The starting design was a 71-residue minibinder with two helices, directed against a DUF305 domain-containing protein from Sphingomonadales.

Target sequence: MKGEAGGDTAMKSGMTPDPSNPYMASETDMHDKMMAAKGTDAAEMWTRKMIEHHKGALSMSEVALKETDDAMVREMAQKTIDMQTKEIADLQKMLTDEGKAAQ

Starting design: MDDMDDEERELLEEMDAMMDEYWGMIQQRRRNSSNREQQIENAMMFFQWERAMEPANRRFMRAMMRRRRRR

Computed backbone of the complex, before any changes:
């Protein structure tokens, strides 16, 4: 503690990256956006929540690929990127097919 | 929003509850852990939670398909 803590004071504020927990910014952003997602009907609300979930999963997967060399984590991260990039496109199409703004 | 039936509302509440459960697990983890093993465990916990979402997502998509068929 001894006054050497320079540079680590903003770990929980906003979406600032946290070197001690590199996943925290992505997890917080995903949580906040999923809980705040709104829609005019149930289909829109679910779709927007799932888009934010999948964007969070992509973000966390990119962090995992940057931060670890564990083969199992990297394989799961790559599979998530491949699958959920396509799923985001499908979810966005569901919105625009209904005349609603993409997210 | 008022056009939601009971099944759709319950599924949305289930999604929110699953997110809250995951958020609670994050809060129990030491936020400042920087060791490699903890980072791997954190990533695996997320992927496990993500897989747990799939059944709820499939139930919701099925309910949405039924709603659209009312046309």
């Amino acid at each position: 503690m001894k006054g050497e803590a320079g540079g680590d004071t903003a770990m929980k504020s906003g979406m600032t990256p946290d070197p001690s927990n590199p996943y925290m910014a992505s997890e917080t952003d995903m949580h906040d956006k999923m809980m705040a997602a709104k829609g005019t009907d149930a289909a829109e609300m679910w779709t927007r929540k799932m888009i934010e979930h999948h964007k969070g999963a992509l973000s966390m997967s990119e962090v995992a690929l940057k931060e670890t060399d564990d083969a199992m984590v990297r394989e799961m991260a790559q599979k998530t990127i491949d699958m959920q990039t396509k799923e985001i496109a499908d979810l966005q199409k569901m919105l625009t097919d209904e005349g609603k703004a993409a997210q | 929003m008022d056009d939601m039936d009971d099944e759709e509302r319950e599924l949305l509440e289930e999604m929110d509850a699953m997110m809250d459960e995951y958020w609670g697990m994050i809060q129990q983890r030491r936020r400042n852990s920087s060791n490699r093993e903890q980072q791997i465990e954190n990533a695996m916990m997320f992927f496990q939670w993500e897989r747990a979402m799939e059944p709820a997502n499939r139930r919701f998509m099925r309910a949405m398909m039924r709603r659209r068929r009312r046309r």

The binder lay across a largely helical, methionine-rich surface. In its first helix, Leu12 and Met15 rested against target Trp46, Asp16 formed a salt bridge with target Lys49, and Tyr22 and Trp23 met the stretch from target Glu27 to His31. Its second helix set Met44, Phe46 and Phe47 against target Met60, Val73 and Met76, while binder Glu50 hydrogen-bonded to target Gln84. All structures and binding effects described here were computed, and none was measured.

## Round 1: positions 31 and 32

Replacing binder Arg31 with Gln and Asn32 with Arg appeared neutral for predicted binding. Arg31 had only grazed target Ser20, and neither new side chain reached the target consistently. The starting sequence remained the working design.

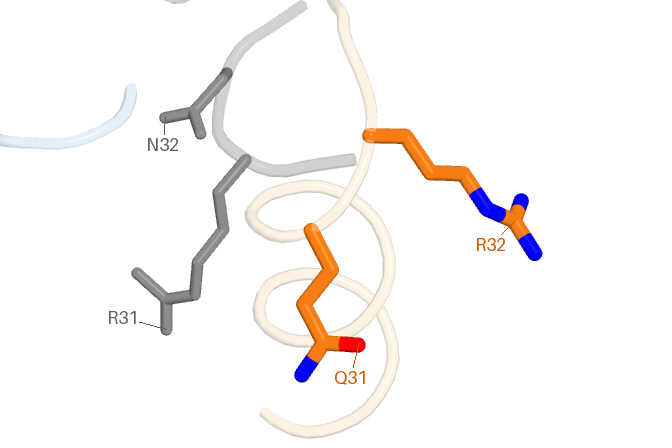
Arg31 to Gln and Asn32 to Arg, with old side chains in gray and new ones in orange; no target residue, otherwise blue, is near enough to be drawn. Here and below, any dashes link polar atoms that lie close in one sampled model; only those that persist from model to model count as bonds in the text.

## Round 2: position 26

Once Ile26 to Met was introduced, the design became a tighter binder in the model. Both side chains lay against target Glu27, and binder Trp49 lost its contact with target His53, so the contacts did not explain the gain. Met26 entered the working design.

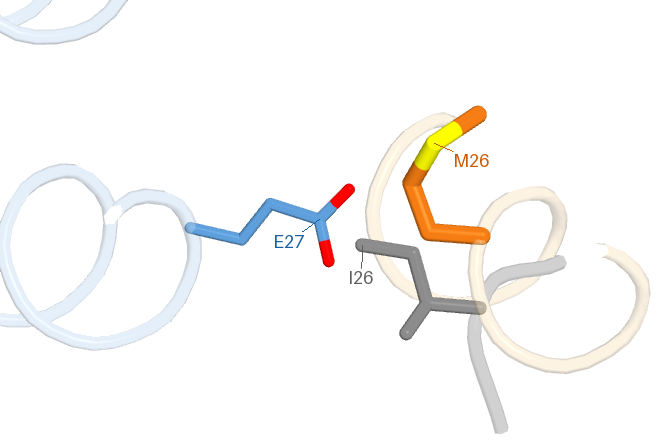
Ile26 to Met, beside target Glu27.

## Round 3: position 57

With Asn57 to Leu, predicted affinity rose. Both residues touched target Met50, but leucine probably suited this greasy neighborhood, near target Trp46, better than a polar amide did. The pose also shifted: binder Gln39 gained a hydrogen bond to the backbone of target Ser20, and binder Leu12 left target Ala42 and Met45. Leu57 was carried forward.

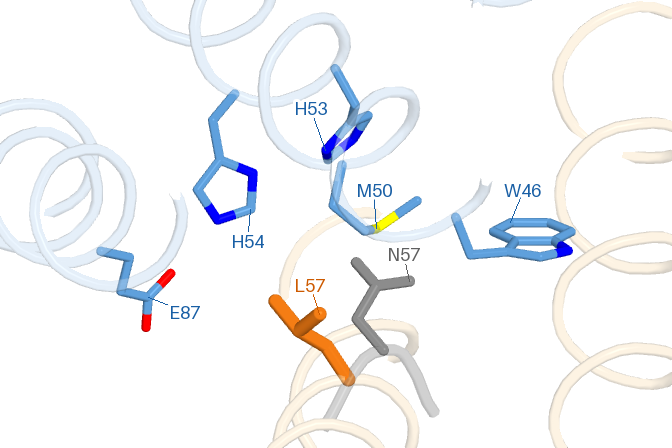
Asn57 to Leu, among target Trp46, Met50, His53, His54 and Glu87.

## Round 4: position 22

The Tyr22 to His variant, modelled with the target, was seemingly a weaker binder. Tyrosine had hydrogen-bonded to target Glu27 and lain against target Met30, whereas histidine held neither contact, probably because it was too short. Tyr22 stayed.

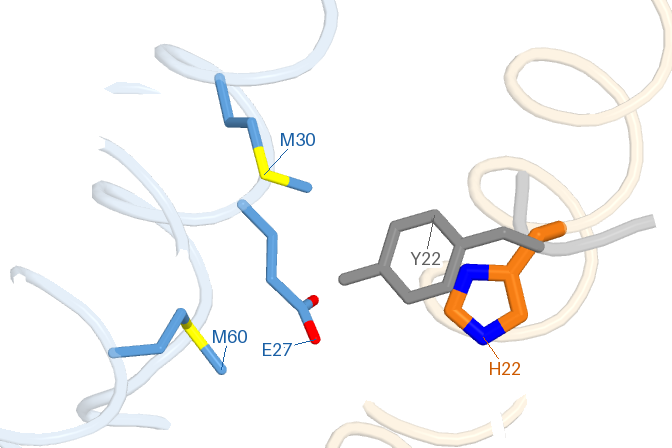
Tyr22 to His, near target Glu27, Met30 and Met60.

## Round 5: positions 19 and 30

The variant with Met19 to Glu and Arg30 to Trp was little different from the working design in predicted binding. Glu19 kept the contact with target Met34 and added a hydrogen bond to target His31. Where Arg30 had touched target Met24, tryptophan also reached target Asn21, Tyr23, Glu27 and Met60. The added contacts brought no net benefit, and the pair was set aside.

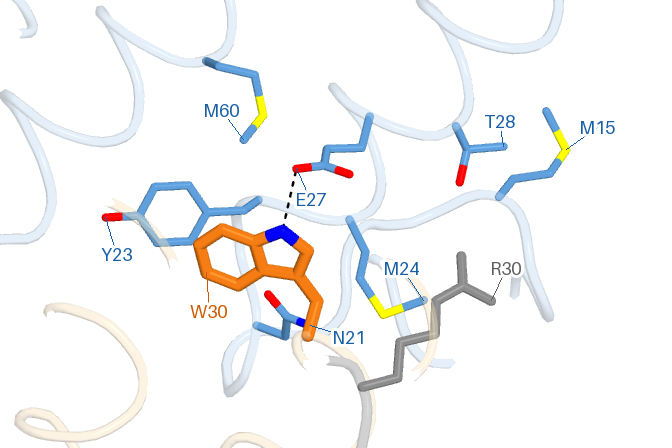
Arg30 to Trp, with target Asn21, Tyr23, Met24, Glu27 and Met60 among its neighbors.

## Round 6: positions 23 and 33

Once Trp23 to Tyr and Ser33 to Leu were introduced, the modelled interaction weakened sharply. The smaller ring at position 23 retained target His31 but lost target Met30, Leu33 gave up serine's contact with target Asn21, and the pose moved. Either replacement could have been responsible, and neither was kept.

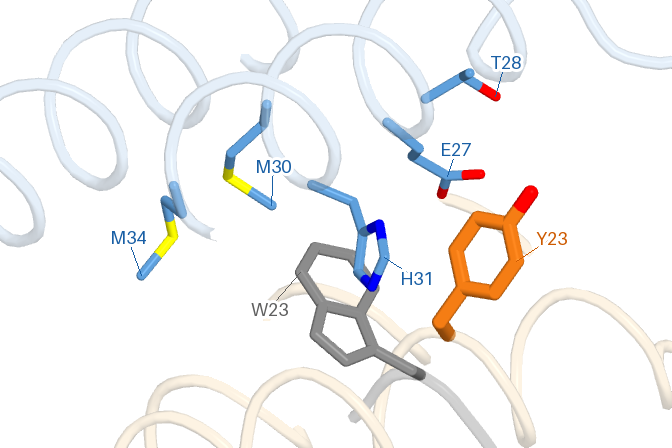
Trp23 to Tyr, facing target Glu27, Thr28, Met30, His31 and Met34.

## Round 7: positions 19, 43 and 50

Together, Met19 to His, Ala43 to Ile and Glu50 to Asp appeared to boost predicted binding. His19 preserved the contact with target Met34 while stacking against and hydrogen-bonding to target His31. Ile43 extended alanine's reach from target Tyr23 and Val73 to Met60, plausibly filling a hydrophobic gap. Asp50 kept glutamate's hydrogen bonds to target His53 and Gln84. Their contributions could not be separated, and all three joined the working design.

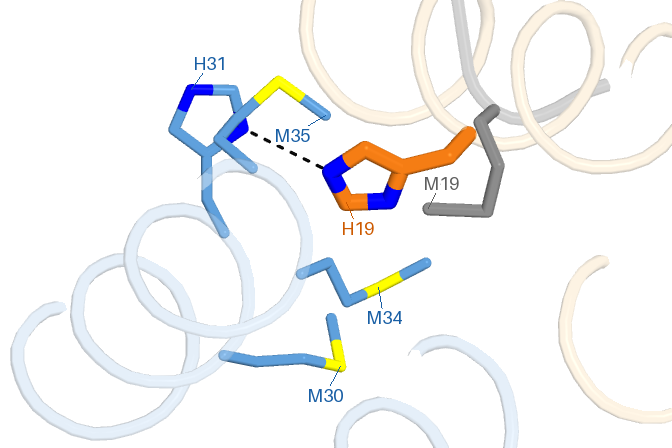
Met19 to His, near target Met30, His31, Met34 and Met35.

## Round 8: positions 36 and 57

With Arg36 to Glu and Leu57 to Ile, the design was computed to bind neither more tightly nor more weakly. Position 36 only skimmed target Thr68 with either charge. Ile57 still met target Trp46 and traded target Glu87 for Met50, suggesting that either branched hydrophobic residue could serve. The working design was unchanged.

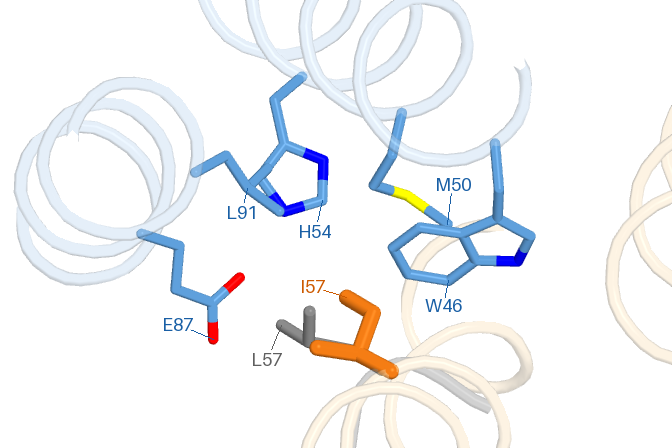
Leu57 to Ile, among target Trp46, Met50, His54, Glu87 and Leu91.

## Round 9: positions 23, 39 and 50

When the binder carried Trp23 to Gln, Gln39 to Trp and Asp50 to Asn, its predicted affinity fell steeply. Gln23 lost target Glu27 and Thr28, keeping only His31. Trp39 spread over target Ser20, Pro22 and Tyr23 but forfeited the backbone hydrogen bond to Ser20. Asn50 bonded to target His53 but no longer to Gln84. Each position surrendered an interaction, and the set was discarded.

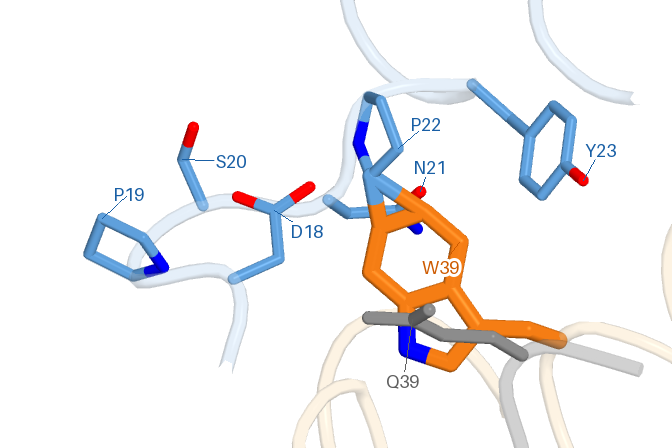
Gln39 to Trp, against the target stretch from Asp18 to Tyr23.

## Round 10: position 51

The modelled Arg51 to Leu variant was seemingly no different as a binder. Arginine had leaned on target Met76 and leucine did not, which suggested that this contact mattered little. Arg51 was retained.

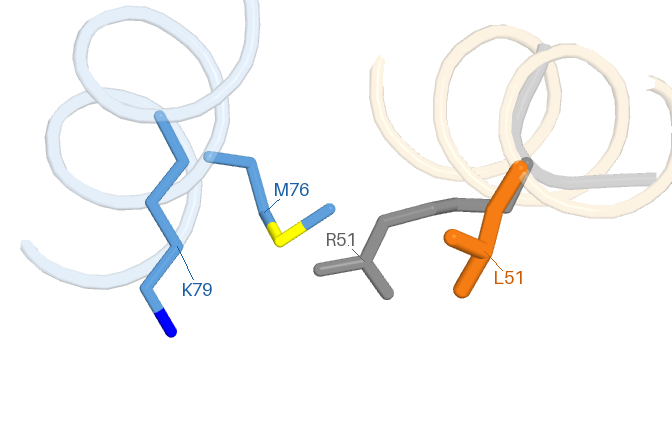
Arg51 to Leu, near target Met76 and Lys79.

## Round 11: position 23

The Trp23 to Gln variant was predicted to bind more weakly than the working design. Glutamine again touched only target His31, where the broad indole ring had also covered target Glu27 and Thr28. The loss was smaller than in round 9, implying that Trp39, Asn50 or both had added to that decline. Trp23 stayed.

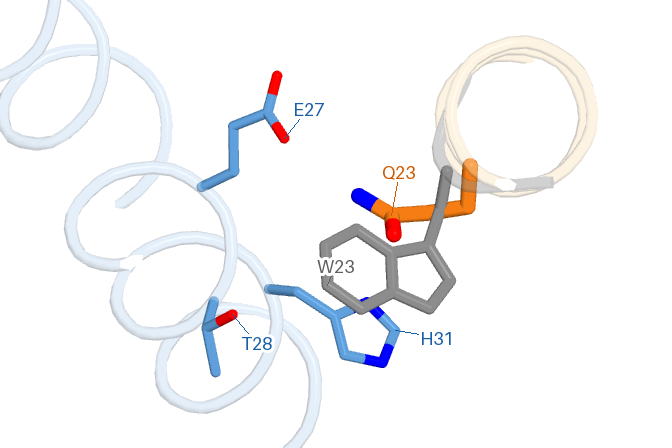
Trp23 to Gln, opposite target Glu27, Thr28 and His31.

## Round 12: position 53

After Met53 to Gln, the computed interaction persisted essentially unaltered. Methionine had rested on target Met50 and His53, which glutamine merely brushed, so close packing here seemed dispensable. The replacement was not adopted.

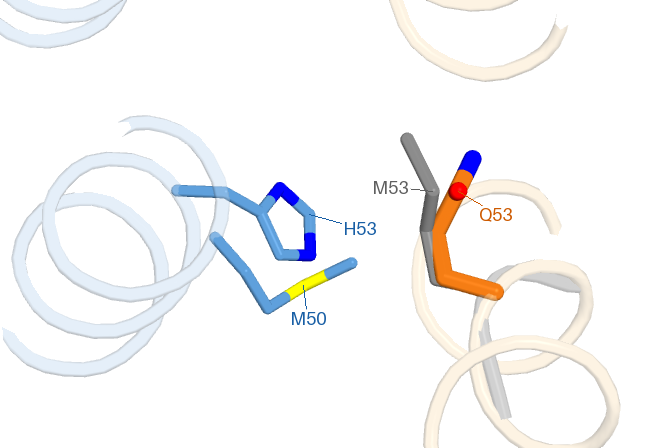
Met53 to Gln, beside target Met50 and His53.

## Round 13: positions 15, 26 and 33

The combination of Met15 to Tyr, Met26 to Asn and Ser33 to Tyr appeared to compromise predicted binding severely. Met15 had nestled among target Met34, Trp46, Lys49 and Met50; tyrosine lost Trp46 and Lys49 and instead hydrogen-bonded to target His53. Asn26 gained a hydrogen bond to target Glu27, and position 33 remained marginal. A poor fit of the rigid ring at position 15 was a plausible cause, though it was not isolated. None was kept.

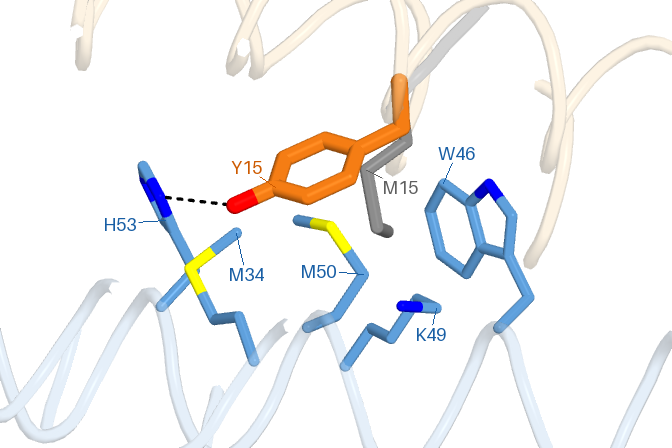
Met15 to Tyr, among target Met34, Trp46, Lys49, Met50 and His53.

## Round 14: positions 43 and 56

Once Ile43 to Asp and Ala56 to Leu were introduced, the binder was neither tighter nor weaker in the model. Asp43 lost target Met60 but hydrogen-bonded to target Tyr23, while Leu56 made firmer contact with target Trp46 than alanine had. Gains and losses may have cancelled. The working design stood.

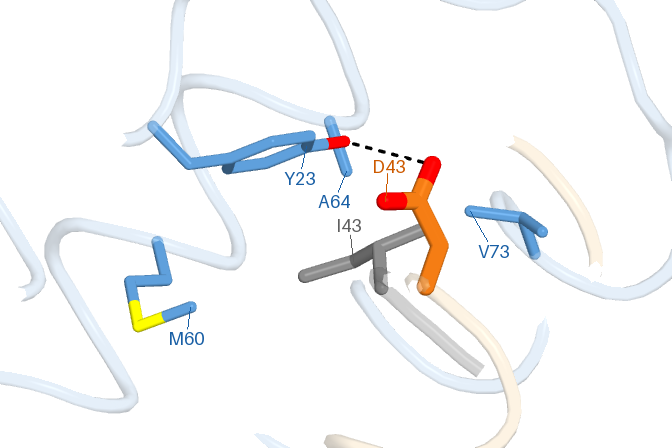
Ile43 to Asp, near target Tyr23, Met60, Ala64 and Val73.

## Round 15: positions 15 and 46

With Met15 to Arg and Phe46 to Tyr, expected affinity fell sharply. Arg15 lost target Met34, Trp46 and Lys49, touching only Met50 and His53. Tyr46 gained a hydrogen bond to the backbone of target Ala57 but lost target Met30. Both put polar groups into largely nonpolar sites, which may explain the decline, and both were dropped.

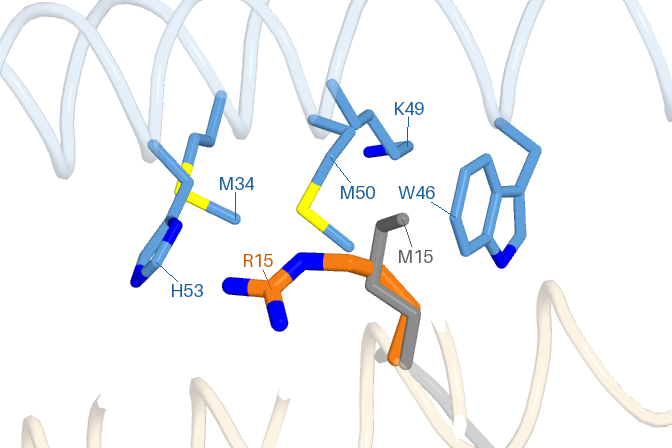
Met15 to Arg, among target Met34, Trp46, Lys49, Met50 and His53.

## Round 16: position 51

The Arg51 to Gln variant, modelled in the complex, seemed to bind about as well as the working design. Glutamine preserved the contact with target Met76, and the positive charge was apparently unnecessary. Arg51 remained.

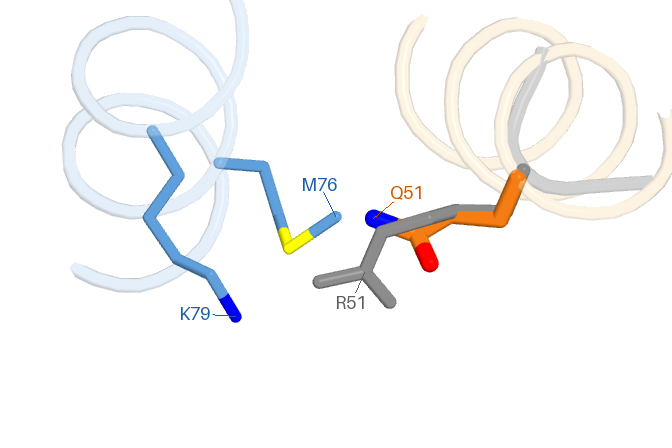
Arg51 to Gln, near target Met76 and Lys79.

## Round 17: positions 26, 51 and 56

The variant with Met26 to Leu, Arg51 to Phe and Ala56 to Glu was comparable to the working design in predicted binding. Leu26 sat more closely against target Glu27, Phe51 lost target Met76, and Glu56, like alanine, only grazed target Trp46. Binder Tyr22, Trp23 and Arg30 lost their interactions with target Glu27, perhaps offset by new contacts from binder Glu54 to target Met83 and Gln84. The set was not carried forward.

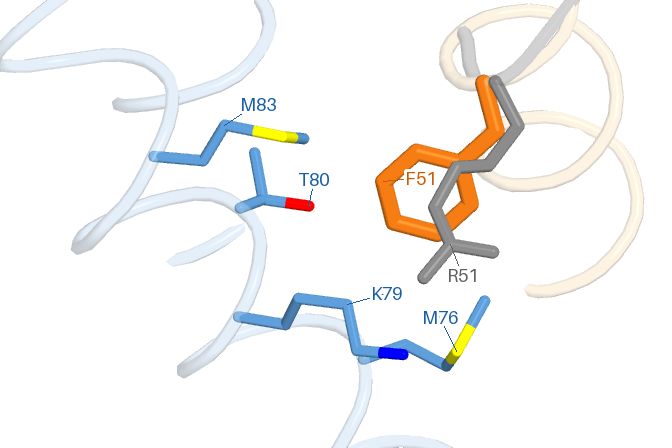
Arg51 to Phe, near target Met76, Lys79, Thr80 and Met83.

## Round 18: positions 50 and 64

Once Asp50 to Ser and Met64 to Tyr were introduced, the modelled interaction strengthened. Serine maintained the hydrogen bonds to target His53 and Gln84 with a smaller, uncharged side chain that may have been easier to bury. Tyr64 kept target Met94 and exchanged target Ala43 for Glu98, while binder Trp49 gained contact with target Met30 and His53. Neither replacement was tested alone, and both entered the working design.

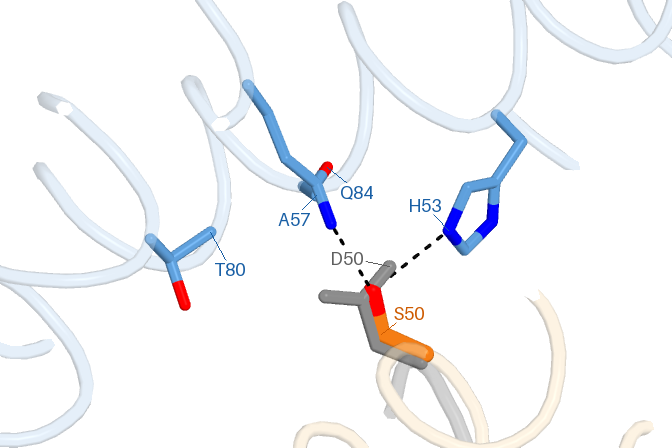
Asp50 to Ser, among target His53, Ala57, Thr80 and Gln84.

## Round 19: positions 37, 56 and 68

Glu37 to Pro, Ala56 to Leu and Arg68 to Lys together appeared neutral for computed binding. Position 37 stayed clear of the target, and position 56 remained at the fringe of target Trp46. Lys68 lost arginine's salt bridge to target Asp97 at no evident net cost. The working design was left as it was.

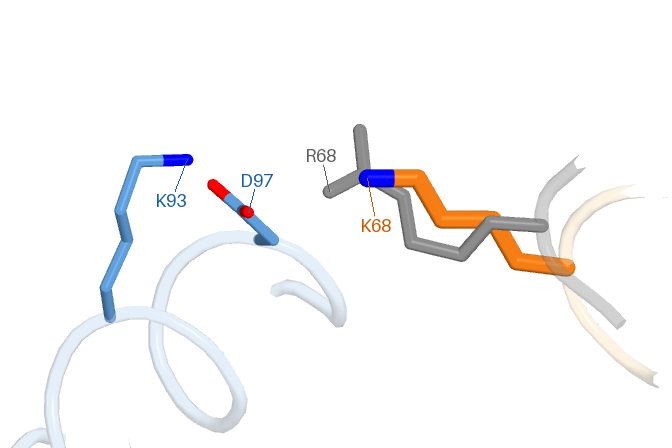
Arg68 to Lys, near target Lys93 and Asp97.

## The final design

The best design overall came from round 18 and differed from the start at His19, Met26, Ile43, Ser50, Leu57 and Tyr64. It was predicted to bind far better than the starting design, with a confidently modelled interface.

Final design: MDDMDDEERELLEEMDAMHDEYWGMMQQRRRNSSNREQQIENIMMFFQWSRAMEPALRRFMRAYMRRRRRR

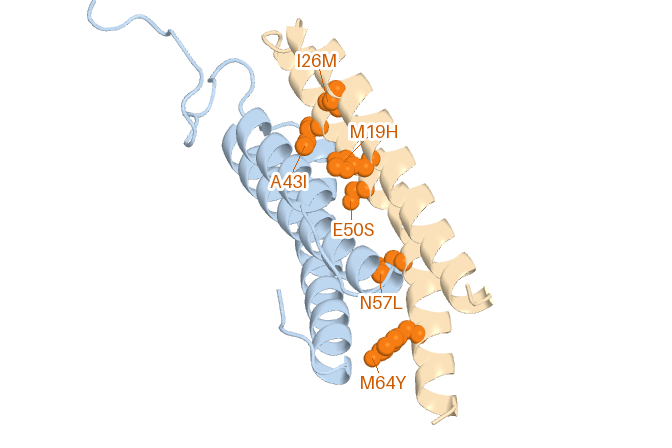
The final complex, with the target in pale blue, the binder in pale orange and side chains that differ from the start as orange spheres.

## What the target wants from a binder

The predictions favored hydrophobic cover around target Trp46 and Met50, supplied by binder Leu12, Met15, Phe60 and a branched aliphatic residue at position 57. A second patch, around target Met60, Val73 and Met76, was covered by binder Ile43, Met44, Phe46 and Phe47, although several of these were never varied and Asp43 was tolerated alongside Leu56. Single replacements supported large aromatics at binder Tyr22 and Trp23, facing target Glu27 to His31, and methionine over isoleucine at position 26.

The favored polar residues had specific partners: binder His19 with target His31, and binder Ser50 with target His53 and Gln84. These, like Ile43 and Tyr64, were supported only in combination. Binder position 51 accepted varied chemistry, and position 53 tolerated glutamine.

The predictions argued against smaller side chains at binder positions 22 and 23 and, less directly, against tyrosine or arginine at position 15. They also cautioned against giving up an established fit for a new hydrogen bond, as happened in two of the variants with the steepest predicted losses.